The target is a DUF3168 domain-containing protein.

Target sequence: MIDVESQIYTPIAVALRETFPGIDVSGEYVKAPSAFPHVSIVEQDNYPTLEHLSTSDKEQFATLMYEVNVYSNKSTSKKSQCRNIMKVIDDLMYQRNFTRISLSPIPNLENASIYRLVARYRAETDGTNLYRR

Starting nanobody, numbered sequentially along the chain: QVQLVESGGGLVQAGGSLRLSCAASGRTLSTVNVGWFRQAPGKEREFVAVVYSYDGDADYAHSVKGRFTISRDNAKNTVYLQMNSLKPEDTAVYYCAVLGPVDADDPYRYWGQGTQVTVSS

A model of the two together, with the target as the first chain:
């Protein structure tokens, strides 16, 4: 069984903290972050891959899905800050054989000073390794 | 290989100013994040300031915000730290470092040898 915290979350969180001093990184979704910039890196689902599923192969492959949120409130550069952070995350996820499925800004209608980018990533696993589909 | 050399440290009275320089060879600094860190005796190395490569934006530790300014001179391949309104608490060895999305398996960044800043009361 792949240890997603040690193999996915922790290395990415460490790299972000080394690259962006003071960045706030969480393995759990935070509805209203109080420190910025903020990144959440959260596993969404872990399903058997239906294209490979059979009785003999049932537990060989699963789909791992991640949702990554990046928030910034930096007055004149919040969009640029979010994009620069997301570029680093995208490279780190690519190195771990994830494919980015989507990338979208999410408006914060309650607080326009906050800019939010959301990305979703997918990879397949055999319990030991990650594979790009 | 990248070599970073800090200079401009020295002894200064409280309220004074110093400008630190970080000159690089072996790498163009305009394409990487460059940070200043400091280490006082008996303490862990702490973040001071960073200038980012992608947009030239900067961030500062709370303790120095408003007093210190990081800047980059691409023509000289040099990053500066302008330190104003210095306090005795700013006394430390100051290091510059390349910070960036380098290999995630390399826990060491490129560091300079450091320059001493001493602020007397």
């Amino acid at each position: 069984m792949i240890d997603v915290e040690s193999q996915i979350y922790t290395p990415i969180a460490v790299a972000l903290r080394e690259t962006f001093p003071g960045i706030d990184v969480s393995g759990e979704y935070v509805k209203a972050p109080s420190a910025f910039p903020h990144v959440s890196i959260v596993e969404q689902d872990n399903y058997p891959t239906l294209e490979h599923l059979s009785t003999s192969d049932k537990e060989q492959f699963a789909t791992l899905m991640y949702e990554v949120n990046v928030y910034s409130n930096k007055s004149t550069s919040k969009k640029s800050q979010c994009r620069n952070i997301m570029k680093v995350i995208d490279d780190l996820m690519y190195q771990r054989n994830f494919t980015r499925i989507s990338l979208s800004p999410i408006p914060n209608l309650e607080n326009a000073s906050i800019y939010r980018l959301v990305a979703r990533y997918r990879a397949e696993t055999d319990g030991t390794n990650l594979y790009r589909r | 290989q990248v070599q970073l050399v800090e200079s401009g440290g020295g002894l200064v009275q409280a309220g004074g100013s110093l400008r630190l320089s970080c000159a690089a060879s072996g790498r163009t600094l305009s394409t990487v994040n460059v940070g200043w860190f400091r280490q006082a005796p008996g303490k862990e190395r702490e973040f001071v300031a960073v200038v980012y490569s992608y947009d030239g934006d900067a961030d500062y530790a709370h303790s120095v915000k408003g007093r210190f300014t990081i800047s980059r001179d691409n023509a000289k391949n040099t990053v500066y730290l302008q330190m104003n309104s210095l306090k005795p608490e700013d006394t430390a060895v100051y290091y510059c470092a390349v910070l960036g999305p380098v290999d995630a398996d390399d826990p060491y960044r490129y560091w300079g040898q450091g320059t001493q800043v001493t602020v007397s009361s």

All structures and outcomes here are computed rather than measured, with each effect judged by comparing predicted interfaces.

## Step 1: Asp105Gly

Asp105, in the nanobody's CDR3, has no stable contact with the target. With glycine in its place, the modelled interaction gets stronger, and the change is carried forward. Gly105 makes no lasting contact either, but nearby Tyr108 now packs against target Val14. Removing the charge or freeing the backbone may help the loop settle.

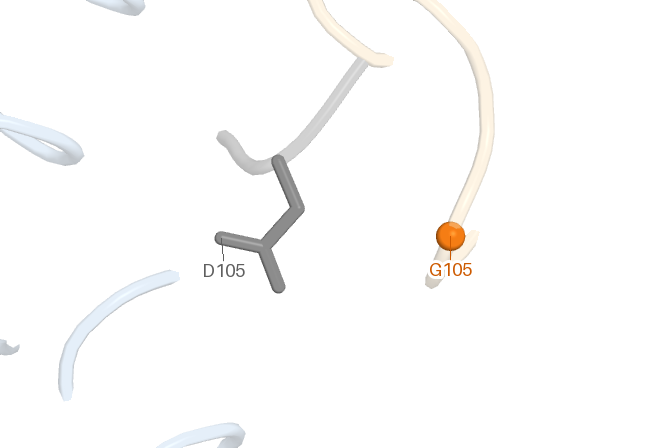
Asp105Gly with the old binder overlaid on the new pose, the old residue gray and the new orange; target residues, blue in close-ups, are too distant to appear. Dashes in these pictures mark polar contacts in a single prediction; the text counts only contacts that most of the models share.

## Step 2: Arg109Tyr

Arg109 in CDR3 lies against target Glu18, forming a salt bridge and a hydrogen bond to its backbone. Tyrosine here brings a large predicted loss, and the nanobody can no longer be placed reliably. A neutral ring probably cannot replace the reach and positive charge that suit this acidic site.

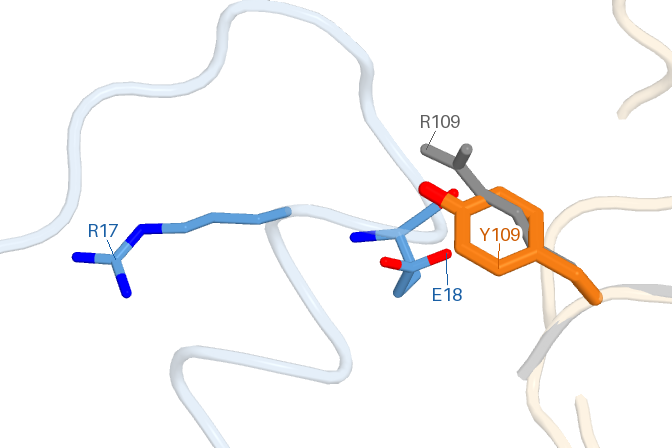
Arg109Tyr overlaid on the earlier pose, beside target Arg17 and Glu18.

## Step 3: Pro101Ser

Pro101 in CDR3 only grazes target Thr19 and Leu92. Serine is computed to be highly unfavorable, leaving no dependable binding pose. Such light contacts hardly explain the size of the effect, though a small polar residue may suit the partly nonpolar surroundings poorly or alter the loop's shape.

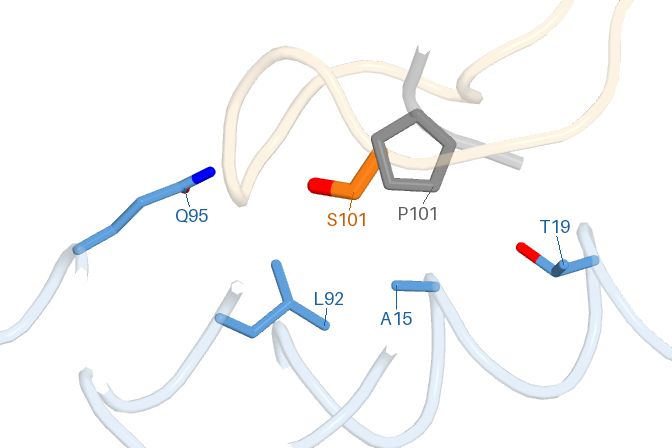
Pro101Ser with target Ala15, Thr19, Leu92 and Gln95.

## Step 4: Tyr52Met

Tyr52 in CDR2 rests against target Phe20. On changing it to methionine, the modelled interaction gets much weaker and the pose becomes uncertain. Hydrophobicity alone seems insufficient, since methionine lacks both the flat ring and the hydroxyl of tyrosine.

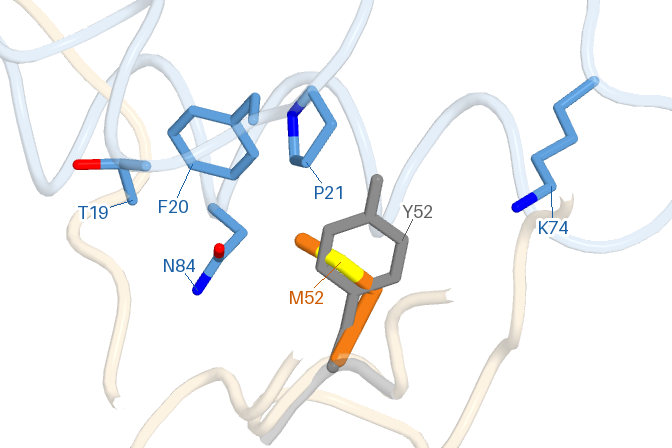
Tyr52Met on the earlier pose, near target Thr19, Phe20 and Asn84.

## Step 5: Ala58Leu/Asp59Gly/Leu99Tyr/Arg109Thr

In CDR2, the Ala58 backbone hydrogen-bonds to target Lys74, and Asp59 forms a salt bridge with that lysine. In CDR3, Leu99 touches target Pro21 and Arg109 holds target Glu18. Changing all four is predicted to be strongly deleterious, and no convincing complex emerges. Losing the charge pairs on both loops is a plausible cause, but the individual effects cannot be separated.

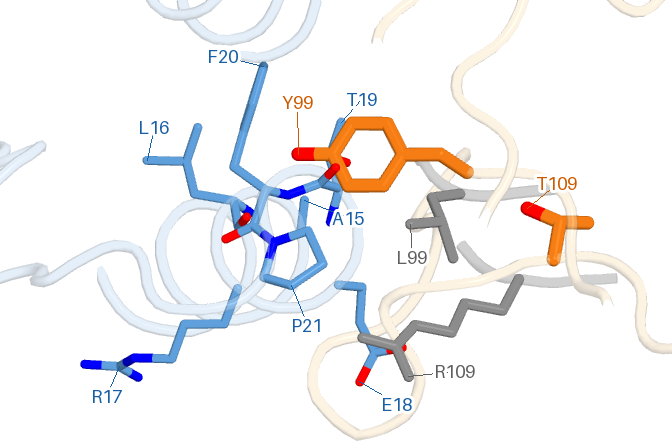
Leu99Tyr/Arg109Thr on the earlier pose, along target Ala15 to Pro21.

## Step 6: Tyr54Leu/Asp57Glu/Asp59Gln/Pro101Ala

The nanobody's Tyr54 lies against target Ser80 and Asn84. Its Asp57 and Asp59 both pair with target Lys74, Asp57 also hydrogen-bonds to target Ser77, and Pro101 brushes target Thr19 and Leu92. The result is a large predicted loss, with no well-defined pose. Lengthening one acid and neutralizing the other may spoil the arrangement around the lysine, although losing the tyrosine or proline could matter as much.

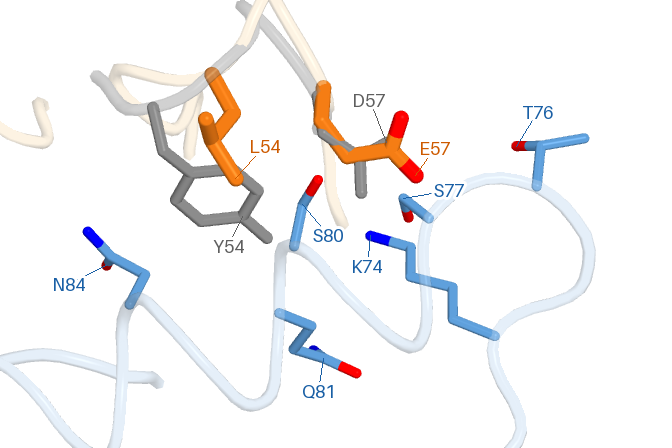
Tyr54Leu/Asp57Glu on the earlier pose, with target Lys74, Ser77, Ser80 and Asn84.

## Step 7: Tyr108Trp

Tyr108 in CDR3 lies across Val14, Ala15 and Glu18 of the target. Tryptophan is computed to be very unfavorable, and its contacts cannot be assigned with confidence. The wider, rigid ring system may not fit against this target helix.

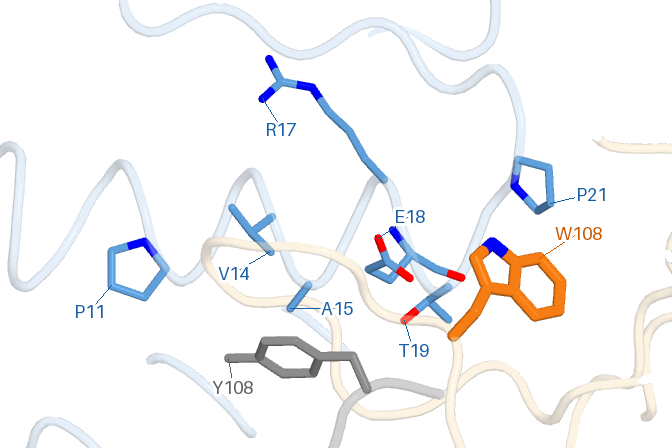
Tyr108Trp on the earlier pose, beside target Val14, Ala15 and Glu18.

## Step 8: Asn33Leu

Asn33 in CDR1 hydrogen-bonds to the backbone of target Thr19. Leucine makes the modelled interaction far weaker and leaves the docking unresolved. It is similar in size, but its side chain cannot hydrogen-bond, so it may leave a target backbone group covered and unpartnered.

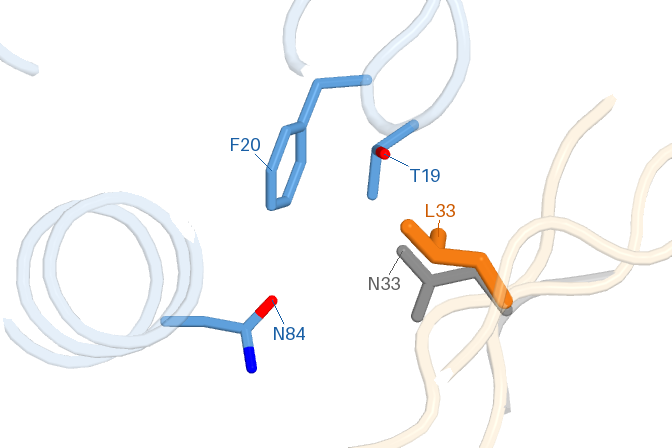
Asn33Leu on the earlier pose, near target Thr19, Phe20 and Asn84.

## Step 9: Ala58Thr

Ala58 in CDR2 meets target Lys74 through a backbone hydrogen bond. Threonine gives a predicted gain and joins Asp105Gly in the best design so far. Thr58 makes the same bond, so the contacts do not explain the improvement. Its β-branched side chain might steady an extended backbone between the nanobody's Asp57 and Asp59.

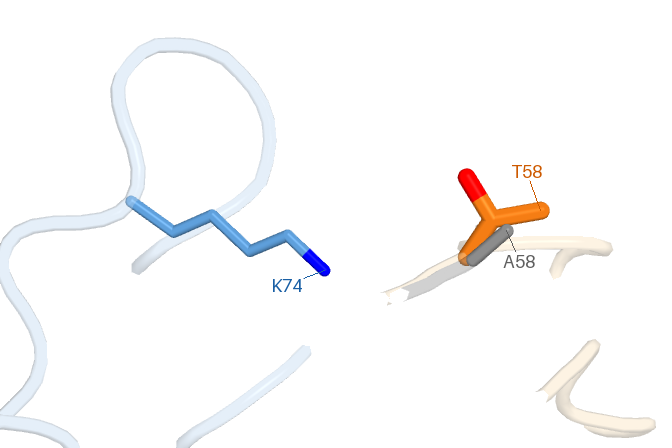
Ala58Thr beside target Lys74.

## Step 10: Val50Ala/Tyr52Ile/Gly100Thr/Pro101Tyr

In CDR2, Val50 now has no persistent target contact, while Tyr52 leans on target Phe20. In CDR3, the Gly100 backbone hydrogen-bonds to target Thr19, and Pro101 sits against target Thr19 and Val88. Together these changes are predicted to be severely deleterious, and they yield no trustworthy pose. Losing the Tyr52 ring could be enough, as step 4 suggests, and the larger CDR3 residues may add crowding.

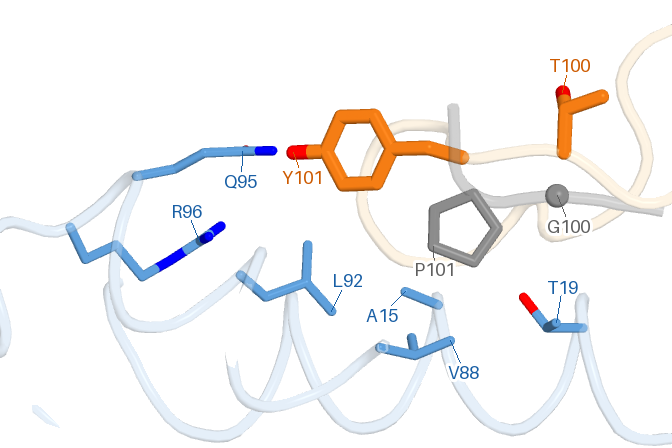
Gly100Thr/Pro101Tyr on the earlier pose, with target Thr19, Val88 and Leu92.

## Step 11: Arg109Trp

The nanobody's Arg109 still engages both the carboxylate and the backbone of target Glu18. A large predicted loss follows its replacement by tryptophan, with the binding geometry left uncertain. Two aromatic residues have now fared alike here, suggesting that packing surface cannot stand in for a flexible, positively charged hydrogen-bond donor.

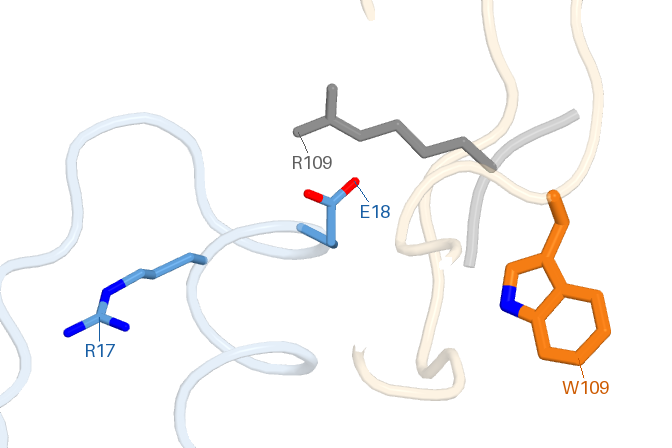
Arg109Trp on the earlier pose, next to target Arg17 and Glu18.

## Step 12: Tyr52Val/Tyr54Leu/Asp55Ile/Pro101Trp

CDR2 residues Tyr52 and Tyr54 touch target Phe20 and Asn84 respectively, and their neighbor Asp55 hydrogen-bonds to target Ser80. Pro101 in CDR3 contacts target Thr19 and Val88. The modelled interaction gets much weaker, and no clear pose remains. Aliphatic side chains probably match the polar face of the target helix poorly, though the bulky tryptophan could also contribute.

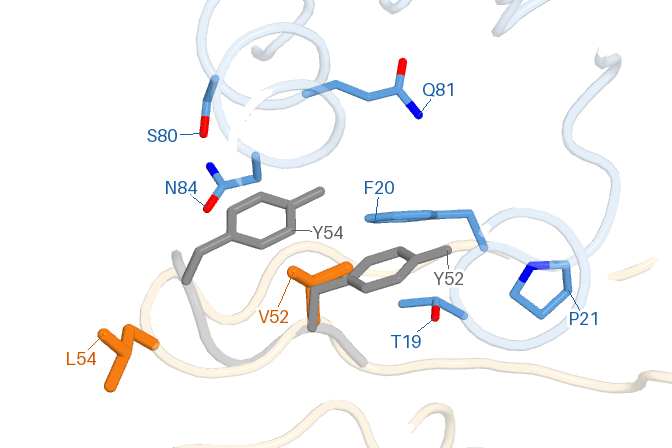
Tyr52Val/Tyr54Leu on the earlier pose, near target Phe20, Ser80 and Asn84.

## Step 13: Tyr108Arg

Tyr108 in CDR3 covers target Val14, Ala15 and Glu18. Arginine is predicted to be roughly neutral, so the best design so far keeps tyrosine. Arg108 finds no stable partner, while the nanobody's Asn33 gains packing against target Thr19. The tyrosine's contacts thus seem dispensable, which makes poor fit the likelier explanation for tryptophan in step 7: a flexible arginine can move aside.

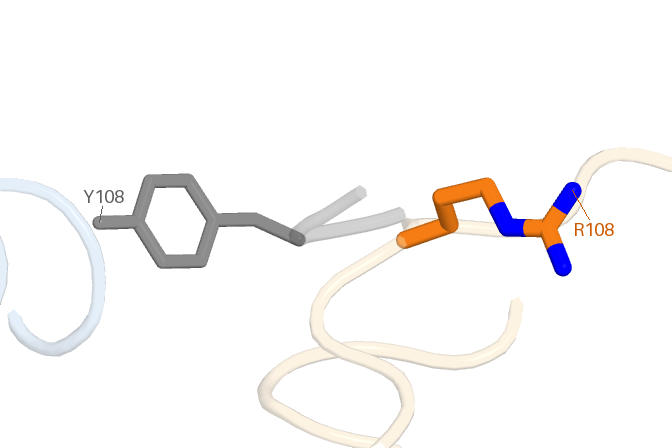
Tyr108Arg with the old binder overlaid on the new pose and no target residue near enough to draw.

## Step 14: Asp103Ser

Asp103 in CDR3 has no consistent contact with the target. Serine is computed to be unfavorable, and the aspartate stays. Ser103 just brushes target Gln95, which does not account for the loss. An effect on loop conformation or longer-range electrostatics is possible.

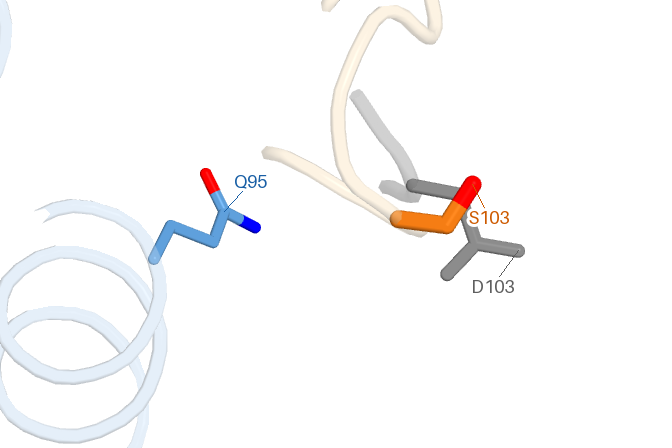
Asp103Ser near target Gln95.

## Step 15: Tyr52Met/Tyr54Phe/Leu99Gly/Pro101Leu

The nanobody's Tyr52, Tyr54 and Leu99 rest on target Phe20, Asn84 and Pro21 respectively, and its Pro101 meets target Thr19 and Val88. This set produces a large predicted loss and no credible placement on the target. It includes Tyr52Met, already damaging alone, and glycine removes the Leu99 side chain. The result therefore says little about the other two changes.

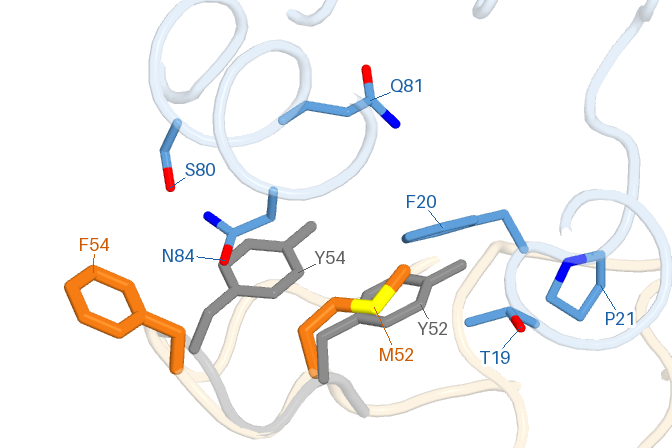
Tyr52Met/Tyr54Phe on the earlier pose, with target Phe20, Pro21, Ser80 and Asn84.

## Step 16: Asp55Glu/Pro101Leu/Val102Leu/Asp103Ser

Asp55 in CDR2 hydrogen-bonds to target Ser80. In CDR3, Pro101 lies against target Thr19 and Val88, while Val102 and Asp103 have no stable partners. The combination is predicted to be beneficial, and all four changes are kept.

Glu55 retains the hydrogen bond to target Ser80 and adds packing against it. Leu101 makes no lasting contact, but Leu102 reaches target Leu92 and hydrogen-bonds through its backbone to target Gln95, which Ser103 touches lightly. Elsewhere in the nanobody, Asn33 gains packing with target Thr19, Ser53 gains a hydrogen bond to target Lys87, and Tyr54 loses its packing with target Asn84.

The longer side chains at 55 and 102 plausibly extend the grip along the helical surface, though neither is tested alone. Asp103Ser, unfavorable by itself, is either outweighed or behaves differently in the altered loop. Proline at 101 is evidently replaceable in this setting.

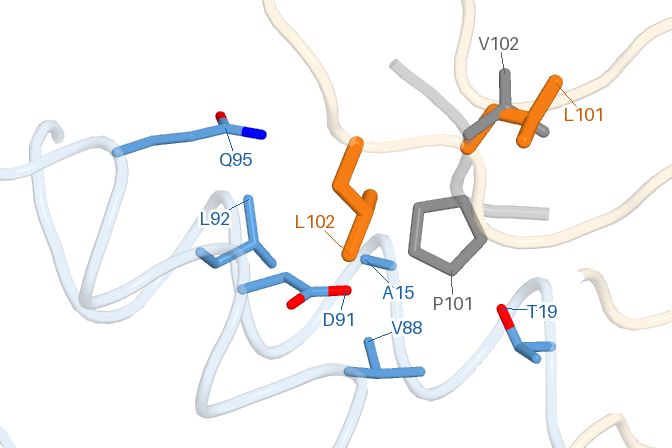
Pro101Leu/Val102Leu with target Thr19, Val88, Leu92 and Gln95.

## The resulting design

The best design overall comes from step 16 and carries Asp55Glu/Ala58Thr/Pro101Leu/Val102Leu/Asp103Ser/Asp105Gly. Its modelled interaction is far stronger than that of the starting nanobody, and its interface is predicted with confidence.

Final sequence: QVQLVESGGGLVQAGGSLRLSCAASGRTLSTVNVGWFRQAPGKEREFVAVVYSYEGDTDYAHSVKGRFTISRDNAKNTVYLQMNSLKPEDTAVYYCAVLGLLSAGDPYRYWGQGTQVTVSS

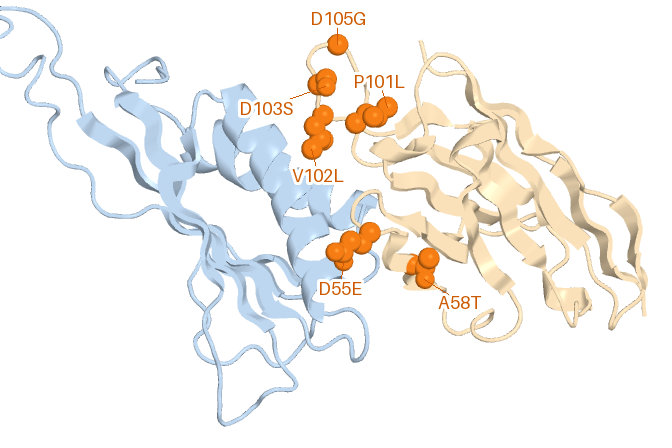
The whole final complex, with the target pale blue, the nanobody pale orange and side chains that differ from the start as orange spheres.

## What this target wants from a binder

Around target Glu18 to Pro21, where a helix runs into a loop, the predictions favor keeping three nanobody residues. Tyr52 supplies an aromatic ring against target Phe20 and, in the final design, a hydrogen bond to the backbone of target Thr19. Asn33 offers a small polar side chain at that same threonine. Arg109 brings a long, cationic donor to target Glu18, retaining packing and a backbone hydrogen bond in the final design, though not the earlier salt bridge. Framework Phe47 and CDR3 Leu99 add nonpolar packing against target Pro21 and Thr19 respectively.

At target Lys74, the favored designs keep the acidic Asp57 and Asp59, with threonine preferred to alanine between them. Along target Ser80 to Lys87, the best design presents the hydrogen-bonding residues Ser53, Tyr54 and Glu55, and it meets target Leu92 with the hydrophobic Leu102. Apart from Thr58, these preferences rest on modelled contacts and combined changes. Away from direct contact, glycine is favored over aspartate at nanobody position 105.

In the nanobody, the predictions argue against removing the ring at 52 and against leucine at 33, aromatics at 109, tryptophan at 108, serine at 101, and serine at 103 as a lone change. They favor preserving the anchors at 33, 52 and 109 while adjusting the residues around them in CDR2 and CDR3.